# Fitting an antibody to a fungal peptidylprolyl isomerase

The target is a fungal peptidylprolyl isomerase, an enzyme that helps peptide bonds before proline switch between cis and trans.

Target sequence: MRFTSLLCGVIGATVVFAKLNPEDLLDVGEVGIEITKQIPIDECKIKASNGDTVVVHYTGKLEESDEVFDSSYEREKPLTFQLGVGQVIRGWDLGLLGMCVGEERTLTIPSGYGYGTRGIPGLIPGDATLVFDVKLINAVNKN

The binder is an antibody Fv, starting from these chains: VH: EVQLVESGGGLVQPGGSLRLSCAASGFFSDLSYTHWVRQAPGKGLEWVASILESLGIKYYADSVKGRFTISADTSKNTAYLQMNSLRAEDTAVYYCAREADGGILRYWGQGTLVTVSS VL: DIQMTQSPSSLSASVGDRVTITCRASQSIRYFLAWYQQKPGKAPKLLIYSVPVLHSGVPSRFSGSRSGTDFTLTISSLQPEDFATYYCQQGYSFTLTFGQGTKVEIK

Predicted structure:
């Protein structure tokens, strides 16, 4: 029940997968997006878009084990990067699109949008599904 | 704008050494790989080495193992390729490239030419 | 190492032609296959990744497909700016490998 409710409002990436073999769709899948803190429409001044500079706080964990492998809170410093240009994993470039400043999301990222079959040795196993809690602190649009 | 700039190429005699640098401007994830890919004149692309910079985990092509060393200084956002015991067949343009996911080389530098000739 | 066998090594074509380039992996690499375009004197550019996914800004005349360990890059209607060399590359293993390249020349 809760899992089903958490999937409401998820924005699928189905168009991106139109030409994949059916076998590969299970491995790549869609990025799961759950909005965990919504910003009222009249308070959403800026939505994150491709090319924007964004500032986020996040916690990343392995779906299977719930083990945290990375967190910007641990470093007490938010992460700043350009969205949509491959500075981060593909699941983030897709999953952060359209966030209002102050919005929070939980992203469920299949390995094809994360670290693939290689993983990160000693940290993220191959073929791992990743779960990120992300808070958008700021965004600077490129008009 | 994200840019990668290689430097350190030049002319060297067989058996000599060179150190290449790849300076990145802009941010990349701490869990990003930096790669060196080379291209001999008139030939195809050949992967040479990679490093996962935050953890210092390194991989090498068999053709360079034991002779080349990849390294990085994350405080300078710069990766290096130390090339020792150079051979004529190491003559190539050397590109650095950055990956964020799945072995995909999304960003490439302009390349730096290494010529190994007596 | 995973060998990537690319064919043809070169082809001549005219503007408007349909061009097909094939890449075969020596073992399963699932969907971890990328295509790059390289023009003379320039660095390669990412064209397609994860088999059919177009990189941002890549025209829709480019497409990628997979059947088992065989991968195909198709240009549905060749344009003047498409004359270049194309490379496939597997990202499945820690040791990356490229195909030998296919030079697409103007007829």
């Amino acid at each position: 029940m809760r899992f089903t409710s958490l999937l409401c409002g998820v924005i699928g990436a189905t168009v991106v997968f139109a030409k994949l073999n059916p076998e590969d769709l299970l491995d790549v899948g869609e990025v799961g997006i759950e909005i965990t803190k919504q910003i009222p429409i009249d308070e959403c001044k800026i939505k994150a878009s491709n090319g924007d500079t964004v500032v986020v706080h996040y916690t990343g964990k392995l779906e299977e084990s719930d083990e945290v492998f990375d967190s910007s809170y641990e470093r007490e410093k938010p992460l700043t990067f350009q969205l949509g240009v491959g500075q981060v994993i593909r699941g983030w470039d897709l999953g952060l699109l359209g966030m209002c400043v102050g919005e929070e999301r939980t992203l469920t990222i299949p390995s094809g949008y994360g670290y693939g079959t290689r993983g990160i040795p000693g940290l993220i196993p191959g073929d791992a599904t990743l779960v990120f809690d992300v808070k958008l602190i700021n965004a600077v649009n490129k008009n | 704008e994200v840019q990668l700039v290689e430097s350190g190429g030049g002319l060297v005699q067989p058996g000599g050494s060179l150190r290449l640098s790849c300076a990145a401007s802009g941010f990349f994830s701490d869990l990003s790989y930096t790669h060196w890919v080379r291209q001999a004149p008139g030939k195809g692309l050949e992967w040479v080495a990679s490093i996962l910079e935050s953890l210092g985990i390194k991989y090498y092509a068999d053709s360079v193992k034991g002779r080349f060393t990849i390294s990085a200084d994350t405080s300078k956002n710069t990766a290096y390729l130390q090339m020792n015991s150079l051979r004529a067949e190491d003559t190539a343009v050397y590109y650095c490239a950055r990956e964020a996911d799945g072995g995909i080389l999304r960003y490439w530098g302009q390349g730096t030419l290494v010529t190994v000739s007596s | 190492d995973i060998q990537m066998t690319q064919s043809p090594s070169s082809l001549s074509a005219s503007v408007g032609d349909r061009v097909t380039i094939t890449c075969r992996a020596s073992q399963s690499i699932r969907y971890f296959l990328a295509w790059y375009q390289q023009k003379p004197g320039k660095a390669p550019k990412l064209l397609i990744y994860s088999v059919p996914v177009l990189h941002s800004g890549v025209p829709s005349r480019f497409s990628g497909s997979r059947s088992g360990t065989d991968f195909t890059l198709t240009i549905s209607s060749l344009q003047p700016e498409d004359f270049a060399t194309y490379y496939c590359q597997q990202g499945y293993s820690f040791t990356l490998t490229f195909g030998q390249g296919t030079k697409v020349e103007i007829k």

The site mixes greasy and charged surfaces. One loop runs from V85 to I89 and another from G116 to I124, with strand residues L79 and F81 and helix residues D27, R75 and R90 also contributing.

Binder residues always carry VH or VL, and all others are the target's. Numbering is sequential along each chain and follows no antibody scheme. Each design is compared with the baseline, the best design so far. All structures and binding changes here are computational predictions, not observations.

## The loops facing Q87 and R118

Could VH S29D with VL F94I cost the binder some of its grip? Prediction: yes, the grip loosens sharply.

In the baseline, VH S29 hydrogen bonds to Q87, backbone to backbone, and VL F94 lies against R118 and P121. Aspartate adds a charge, while isoleucine gives up a flat ring. The variant has no reliable pose, so neither change can be singled out, and both are dropped.

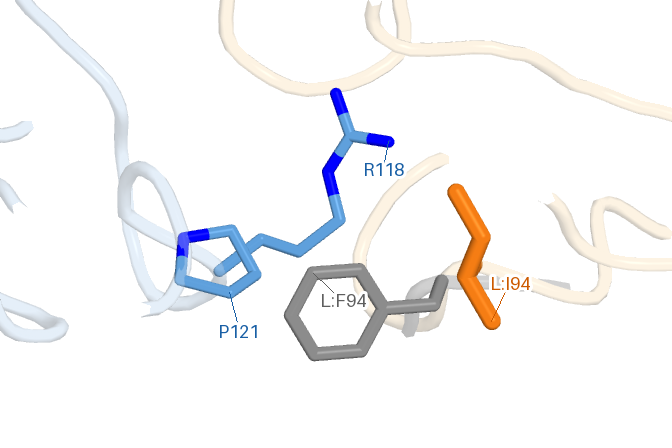
VL F94I laid onto the baseline pose near R118 and P121, with the old side chain gray, the new one orange and target residues blue. Each close-up shows one of several predicted models, with close polar atoms joined by dashes; the text counts only contacts that most of the models share.

Is VH F27L with VH A100W likely to strengthen binding? Prediction: no, it probably weakens it greatly.

VH F27 rests on L79 and F81, and little VH A100 sits against V88. Leucine may cover less of the first patch, and tryptophan may crowd the second. With the variant's placement uncertain, these remain inferences.

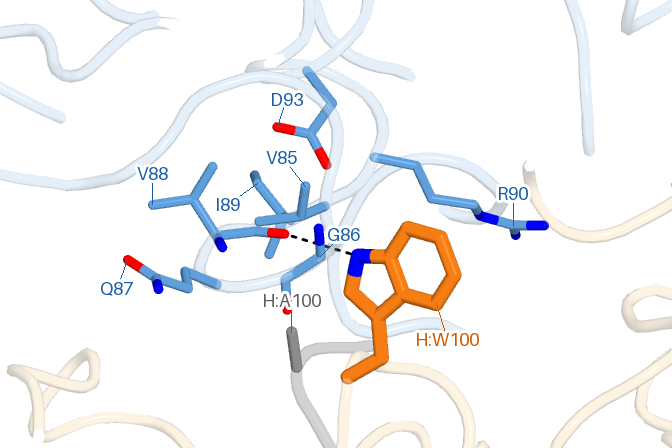
VH A100W beside the target stretch from V85 to R90.

How do VH F27L and VH S29Y together change affinity? Prediction: they probably lower it.

Both baseline residues hydrogen bond to Q87 through their backbones. A new side chain could preserve such bonds, but only if the loop keeps its shape. No trustworthy pose shows whether it does, and the baseline stands.

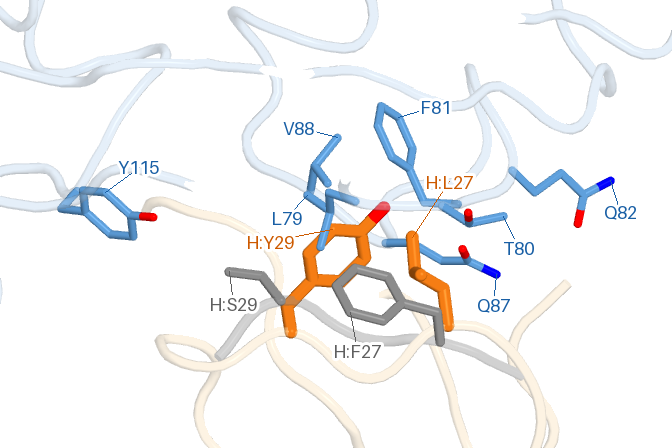
VH S29Y and VH F27L laid onto the baseline pose near L79, F81 and Q87.

Does the variant with VH E99D and VL R30Y bind less well than the baseline? Prediction: yes, less well.

Both changes affect salt bridges: VH E99 pairs with R118, and VL R30 with D127. Aspartate keeps the charge but shortens the reach, and tyrosine has no charge to offer. Either could matter, though the new contacts are unresolved.

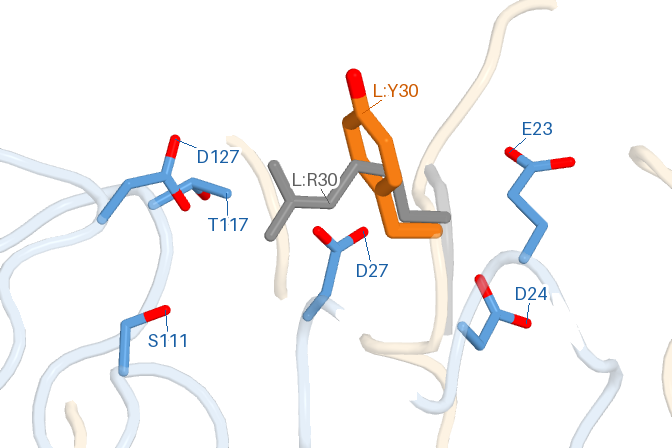
VL R30Y laid onto the baseline pose near D27, T117 and D127.

## CDR-L2 and its neighbours

Is VL Y49D with VL P52S an improvement for binding? Prediction: no, it's a long step backward.

Framework residue VL Y49 leans on R90, and VL P52 touches L20. An aspartate near arginine sounds attractive, but these changes remove an aromatic surface and a loop-stiffening proline. The model cannot settle on a pose, so the cause stays open.

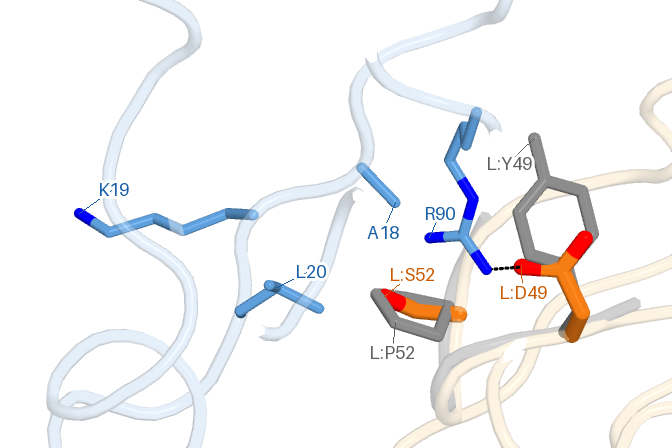
VL P52S and VL Y49D with L20 and R90.

Could VH F28V with VL P52R cost some grip? Prediction: yes, the grip loosens.

VH F28 only grazes Q87, although it might support its own loop. Arginine replaces the compact, nonpolar VL P52 next to L20. Again the pose is uncertain, and the starting design remains the baseline.

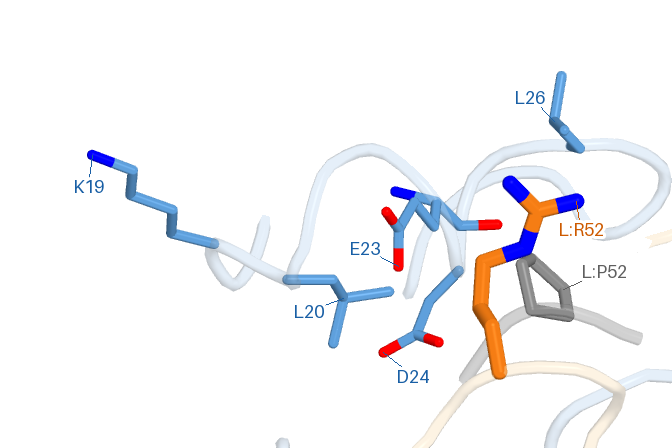
VL P52R near K19, L20, E23 and D24.

Is VL F32Y likely to strengthen binding? Prediction: yes, likely.

The ring lies against G116 and T117 before and after. Glycine leaves backbone exposed, which may suit a flat ring with a polar tip. Yet the contacts don't explain the gain: VL Y31 loses hydrogen bonds to the D27 and G112 backbones, and VL Y49 loses its packing against R90. VL F32Y joins the baseline.

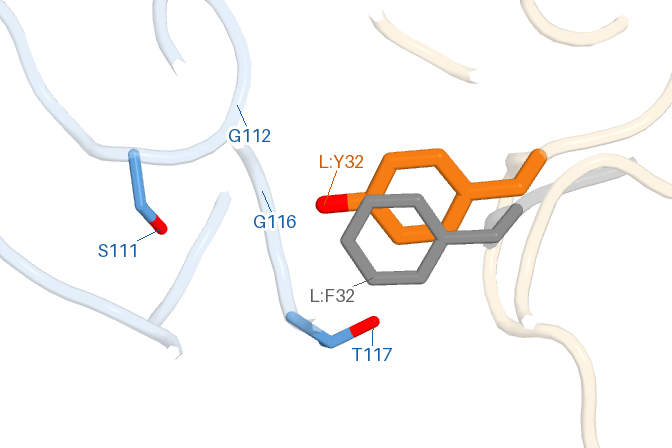
VL F32Y against G116 and T117.

## CDR-H3 and the R90 side

How do VH D101G and VL F94Q change affinity? Prediction: they probably lower it a great deal.

In this baseline, VH D101 touches I89, forms a salt bridge with R90 and hydrogen bonds to its backbone. Glycine has no side chain for that work and makes the loop more flexible. VL F94Q also removes the ring on R118 and P121. Without a dependable pose, the loss can't be divided between them.

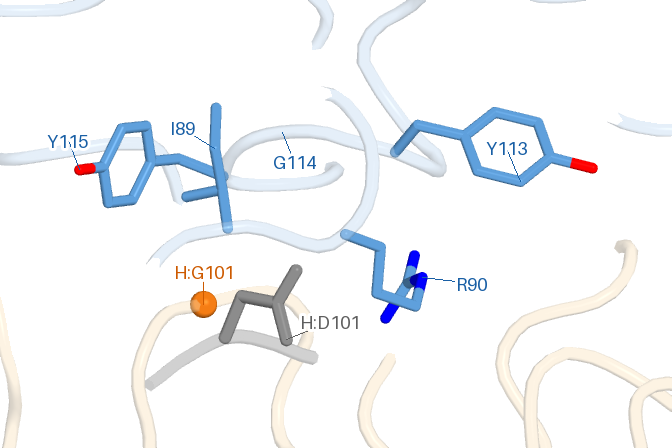
VH D101G near I89, R90 and Y115.

Does the variant with VH F27M and VH G103W bind less well than the baseline? Prediction: yes, far less well.

Flexible methionine replaces the ring on L79, F81 and Q87. VH G103 only brushes R118, but tryptophan there may find no room, or may distort a turn that needs glycine. The variant's pose is too uncertain to tell.

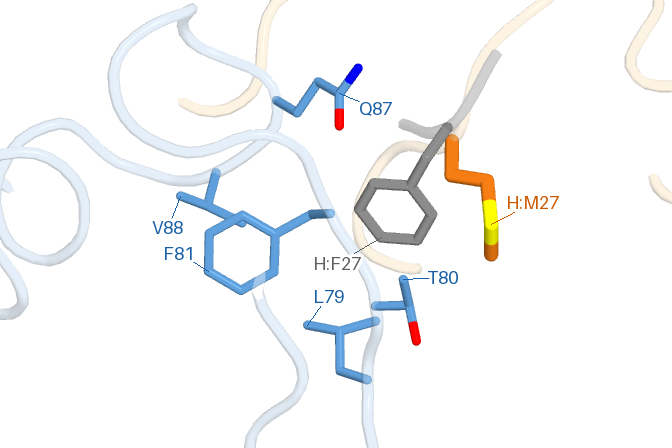
VH F27M near L79, F81 and Q87.

Is VH R106F an improvement for binding? Prediction: no, it's a step backward.

VH R106 sits against G86 with its charge close to the equally positive R90. Phenylalanine removes that apparent repulsion and keeps the G86 contact, while VL Y49 returns to R90. The contacts don't account for the loss, which is a caution against assuming that nearby like charges need fixing. The arginine stays.

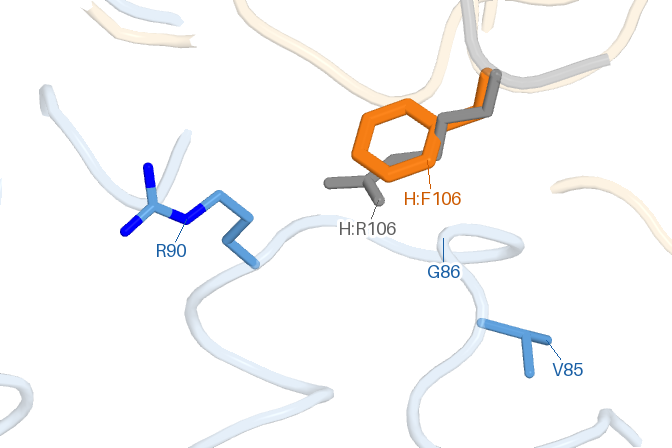
VH R106F with V85, G86 and R90.

## The CDR1 loops

Could VH D30R with VL S93N cost some grip? Prediction: no, the grip tightens.

VH D30 has no lasting contact with the target. The longer arginine forms a salt bridge with D70 and lies against R75, despite their shared charge. VL N93 just skims R118, as the serine did. The new contacts point toward the arginine, but neither change is tested alone. Both enter the baseline.

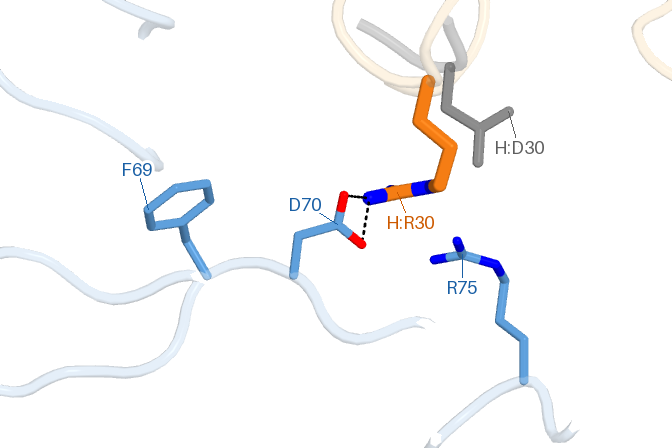
VH D30R with F69, D70 and R75.

Is VH Y33W with VL Y31I likely to strengthen binding? Prediction: yes, likely, and by a wide margin.

VH Y33 lightly touches R118 through P121, and tryptophan only brushes R118 and I120. VL Y31 contacts D27, V28 and G112 and, in this baseline, hydrogen bonds to the D27 backbone. Isoleucine keeps only the packing on D27.

Elsewhere, VH R106 is no longer close to R90, and hydrogen bonds from VL Y32 to T117 and VL S50 to R90 disappear. This thinner set of contacts doesn't explain so large a gain, and the credit belongs to the pair. Both changes carry forward.

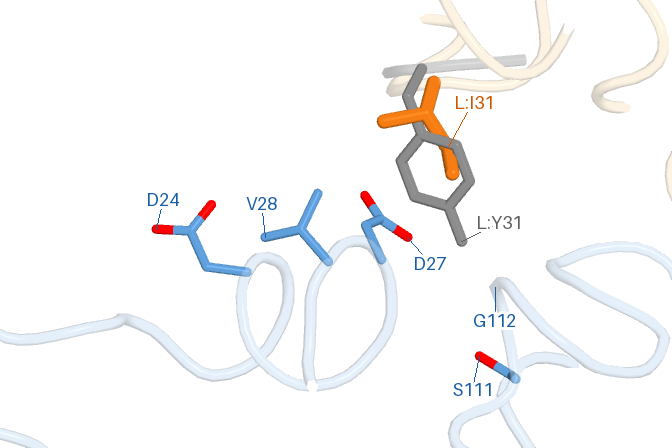
VL Y31I near D27, V28 and G112.

How does VL Y32K change affinity? Prediction: it probably lowers it.

Lysine still touches T117 but loses G116. Phenylalanine and tyrosine both cover those residues, which suggests that this stretch prefers a flat ring to a thin, charged chain. Tyrosine stays.

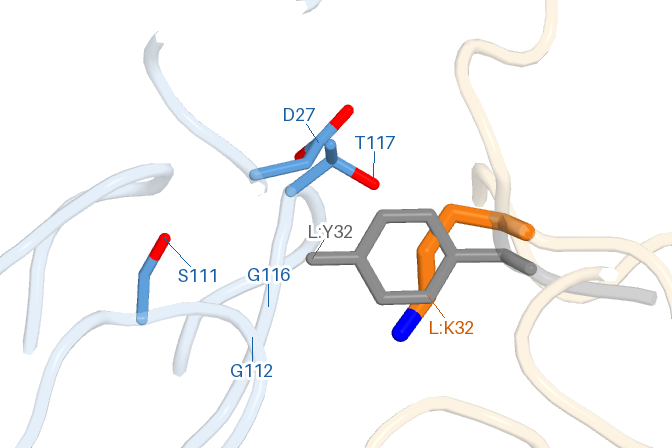
VL Y32K near G116 and T117.

## Around V88, R118 and I120

Does the variant with VH A100P and VL G91S bind less well than the baseline? Prediction: no, about as well.

Proline trades alanine's packing on V88 for glancing contacts with G86, Q87 and Y115. VL S91 skims T117 and R118, where glycine skimmed R118.

Nearby, VH F27 picks up T80 and V88, and VH R106 hydrogen bonds to the G86 backbone. VH V2 leaves Q87, while VH D101 and VH Y107 lose their bonds to the R90 and V85 backbones. Gains and losses seem to cancel, and the baseline is kept.

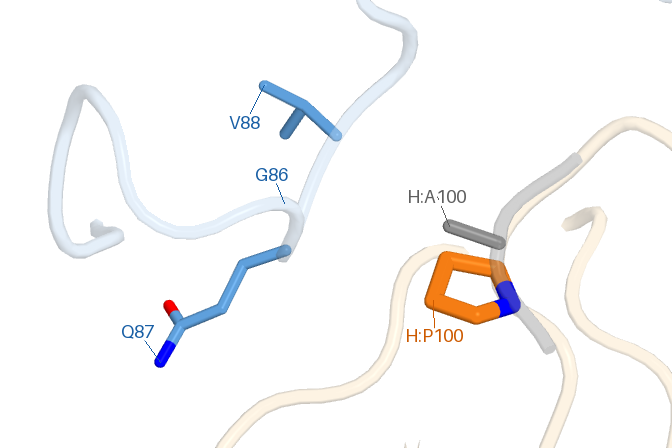
VH A100P beside G86, Q87 and V88.

Is VH R106F with VL F94Q an improvement for binding? Prediction: no, it's a step backward.

VH F106 again keeps the G86 contact. VL Q94 gives up P121 but stays against R118, hydrogen bonding to its side chain and backbone. Since VH R106F alone lowers predicted affinity in an earlier baseline, it is the likelier cause. Neither change is kept.

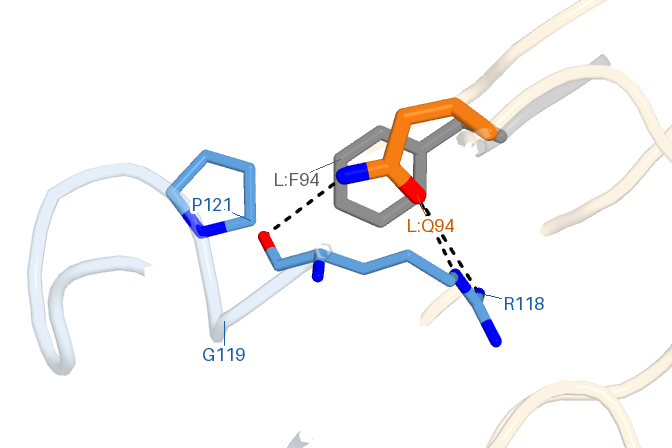
VL F94Q with R118, G119 and P121.

Could VH L31I with VH L55E cost some grip? Prediction: yes, the grip loosens.

VH L31 nestles among F69, Y115, I120 and L123. Isoleucine, which branches closer to the backbone, keeps only Y115 and I120. VH L55 rests on L123, whereas glutamate merely grazes I120 and L123. Both changes thin out the cover on a greasy patch, a plausible reason for the loss.

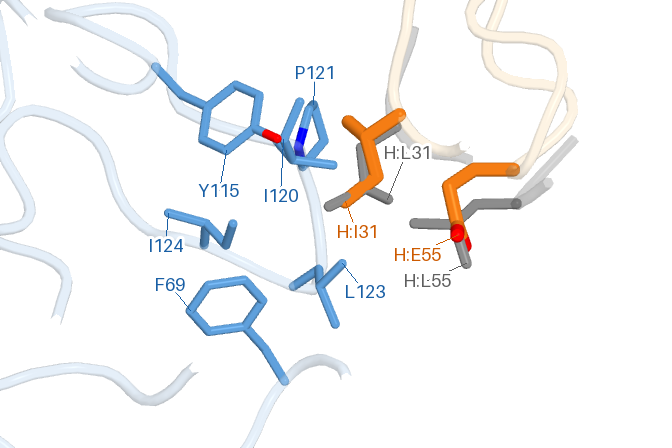
VH L31I and VH L55E among F69, Y115, I120 and L123.

Is VH A100P with VL F94Q likely to strengthen binding? Prediction: no, it's probably neutral.

Proline again lets go of V88, and glutamine again exchanges P121 for hydrogen bonds to R118. Other residues appear to compensate: VH F27 reaches V88, VH W33 meets P121 and VH D101 meets Y115. VH V2 loses Q87, and VH D101 its bond to the R90 backbone. Glutamine looks tolerable in this setting, but the baseline stands.

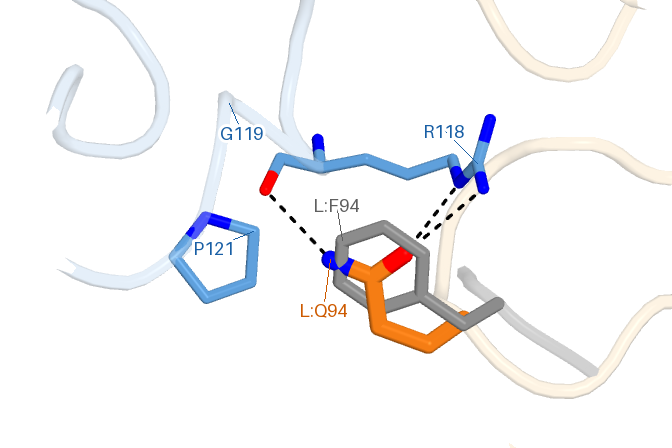
VL F94Q beside R118 and P121.

## What this target wants

The best design carries VH D30R and VH Y33W with VL Y31I, VL F32Y and VL S93N. Its modelled interface is confident, and it is predicted to bind far better than the start.

Final sequences: VH: EVQLVESGGGLVQPGGSLRLSCAASGFFSRLSWTHWVRQAPGKGLEWVASILESLGIKYYADSVKGRFTISADTSKNTAYLQMNSLRAEDTAVYYCAREADGGILRYWGQGTLVTVSS VL: DIQMTQSPSSLSASVGDRVTITCRASQSIRIYLAWYQQKPGKAPKLLIYSVPVLHSGVPSRFSGSRSGTDFTLTISSLQPEDFATYYCQQGYNFTLTFGQGTKVEIK

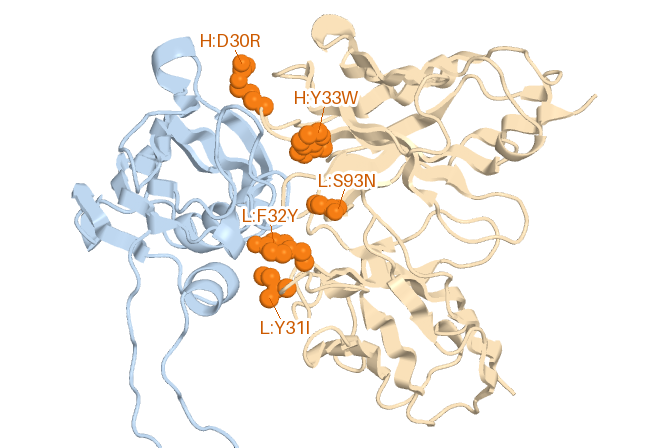
The final complex, with the target pale blue, the binder pale orange and side chains that differ from the start shown as orange spheres.

The predictions favor nonpolar cover on the greasy patches: VH F27 on L79 and F81, VH L31 among F69, Y115, I120 and L123, and VH L55 on L123. Every design replacing these fares worse, though always with a second change. On G116 and T117 the evidence is more direct: VL Y32 is preferred to phenylalanine or lysine.

They also favor keeping VH E99 opposite R118, VL R30 opposite D27 and D127, VH D101 at the R90 backbone, and VH R106 over G86. VH R30 with VL N93, and VH W33 with VL I31, are supported only as pairs. VH R30 ends up against R75 without its D70 salt bridge, so that bridge is an uncertain explanation.

There is some latitude at VH 100, where proline is tolerated, and at VL 94, where glutamine can be. The predictions argue against combinations that put tryptophan at small CDR-H3 positions, bring charge onto the I120 and L123 patch, or replace VL P52 and VH S29.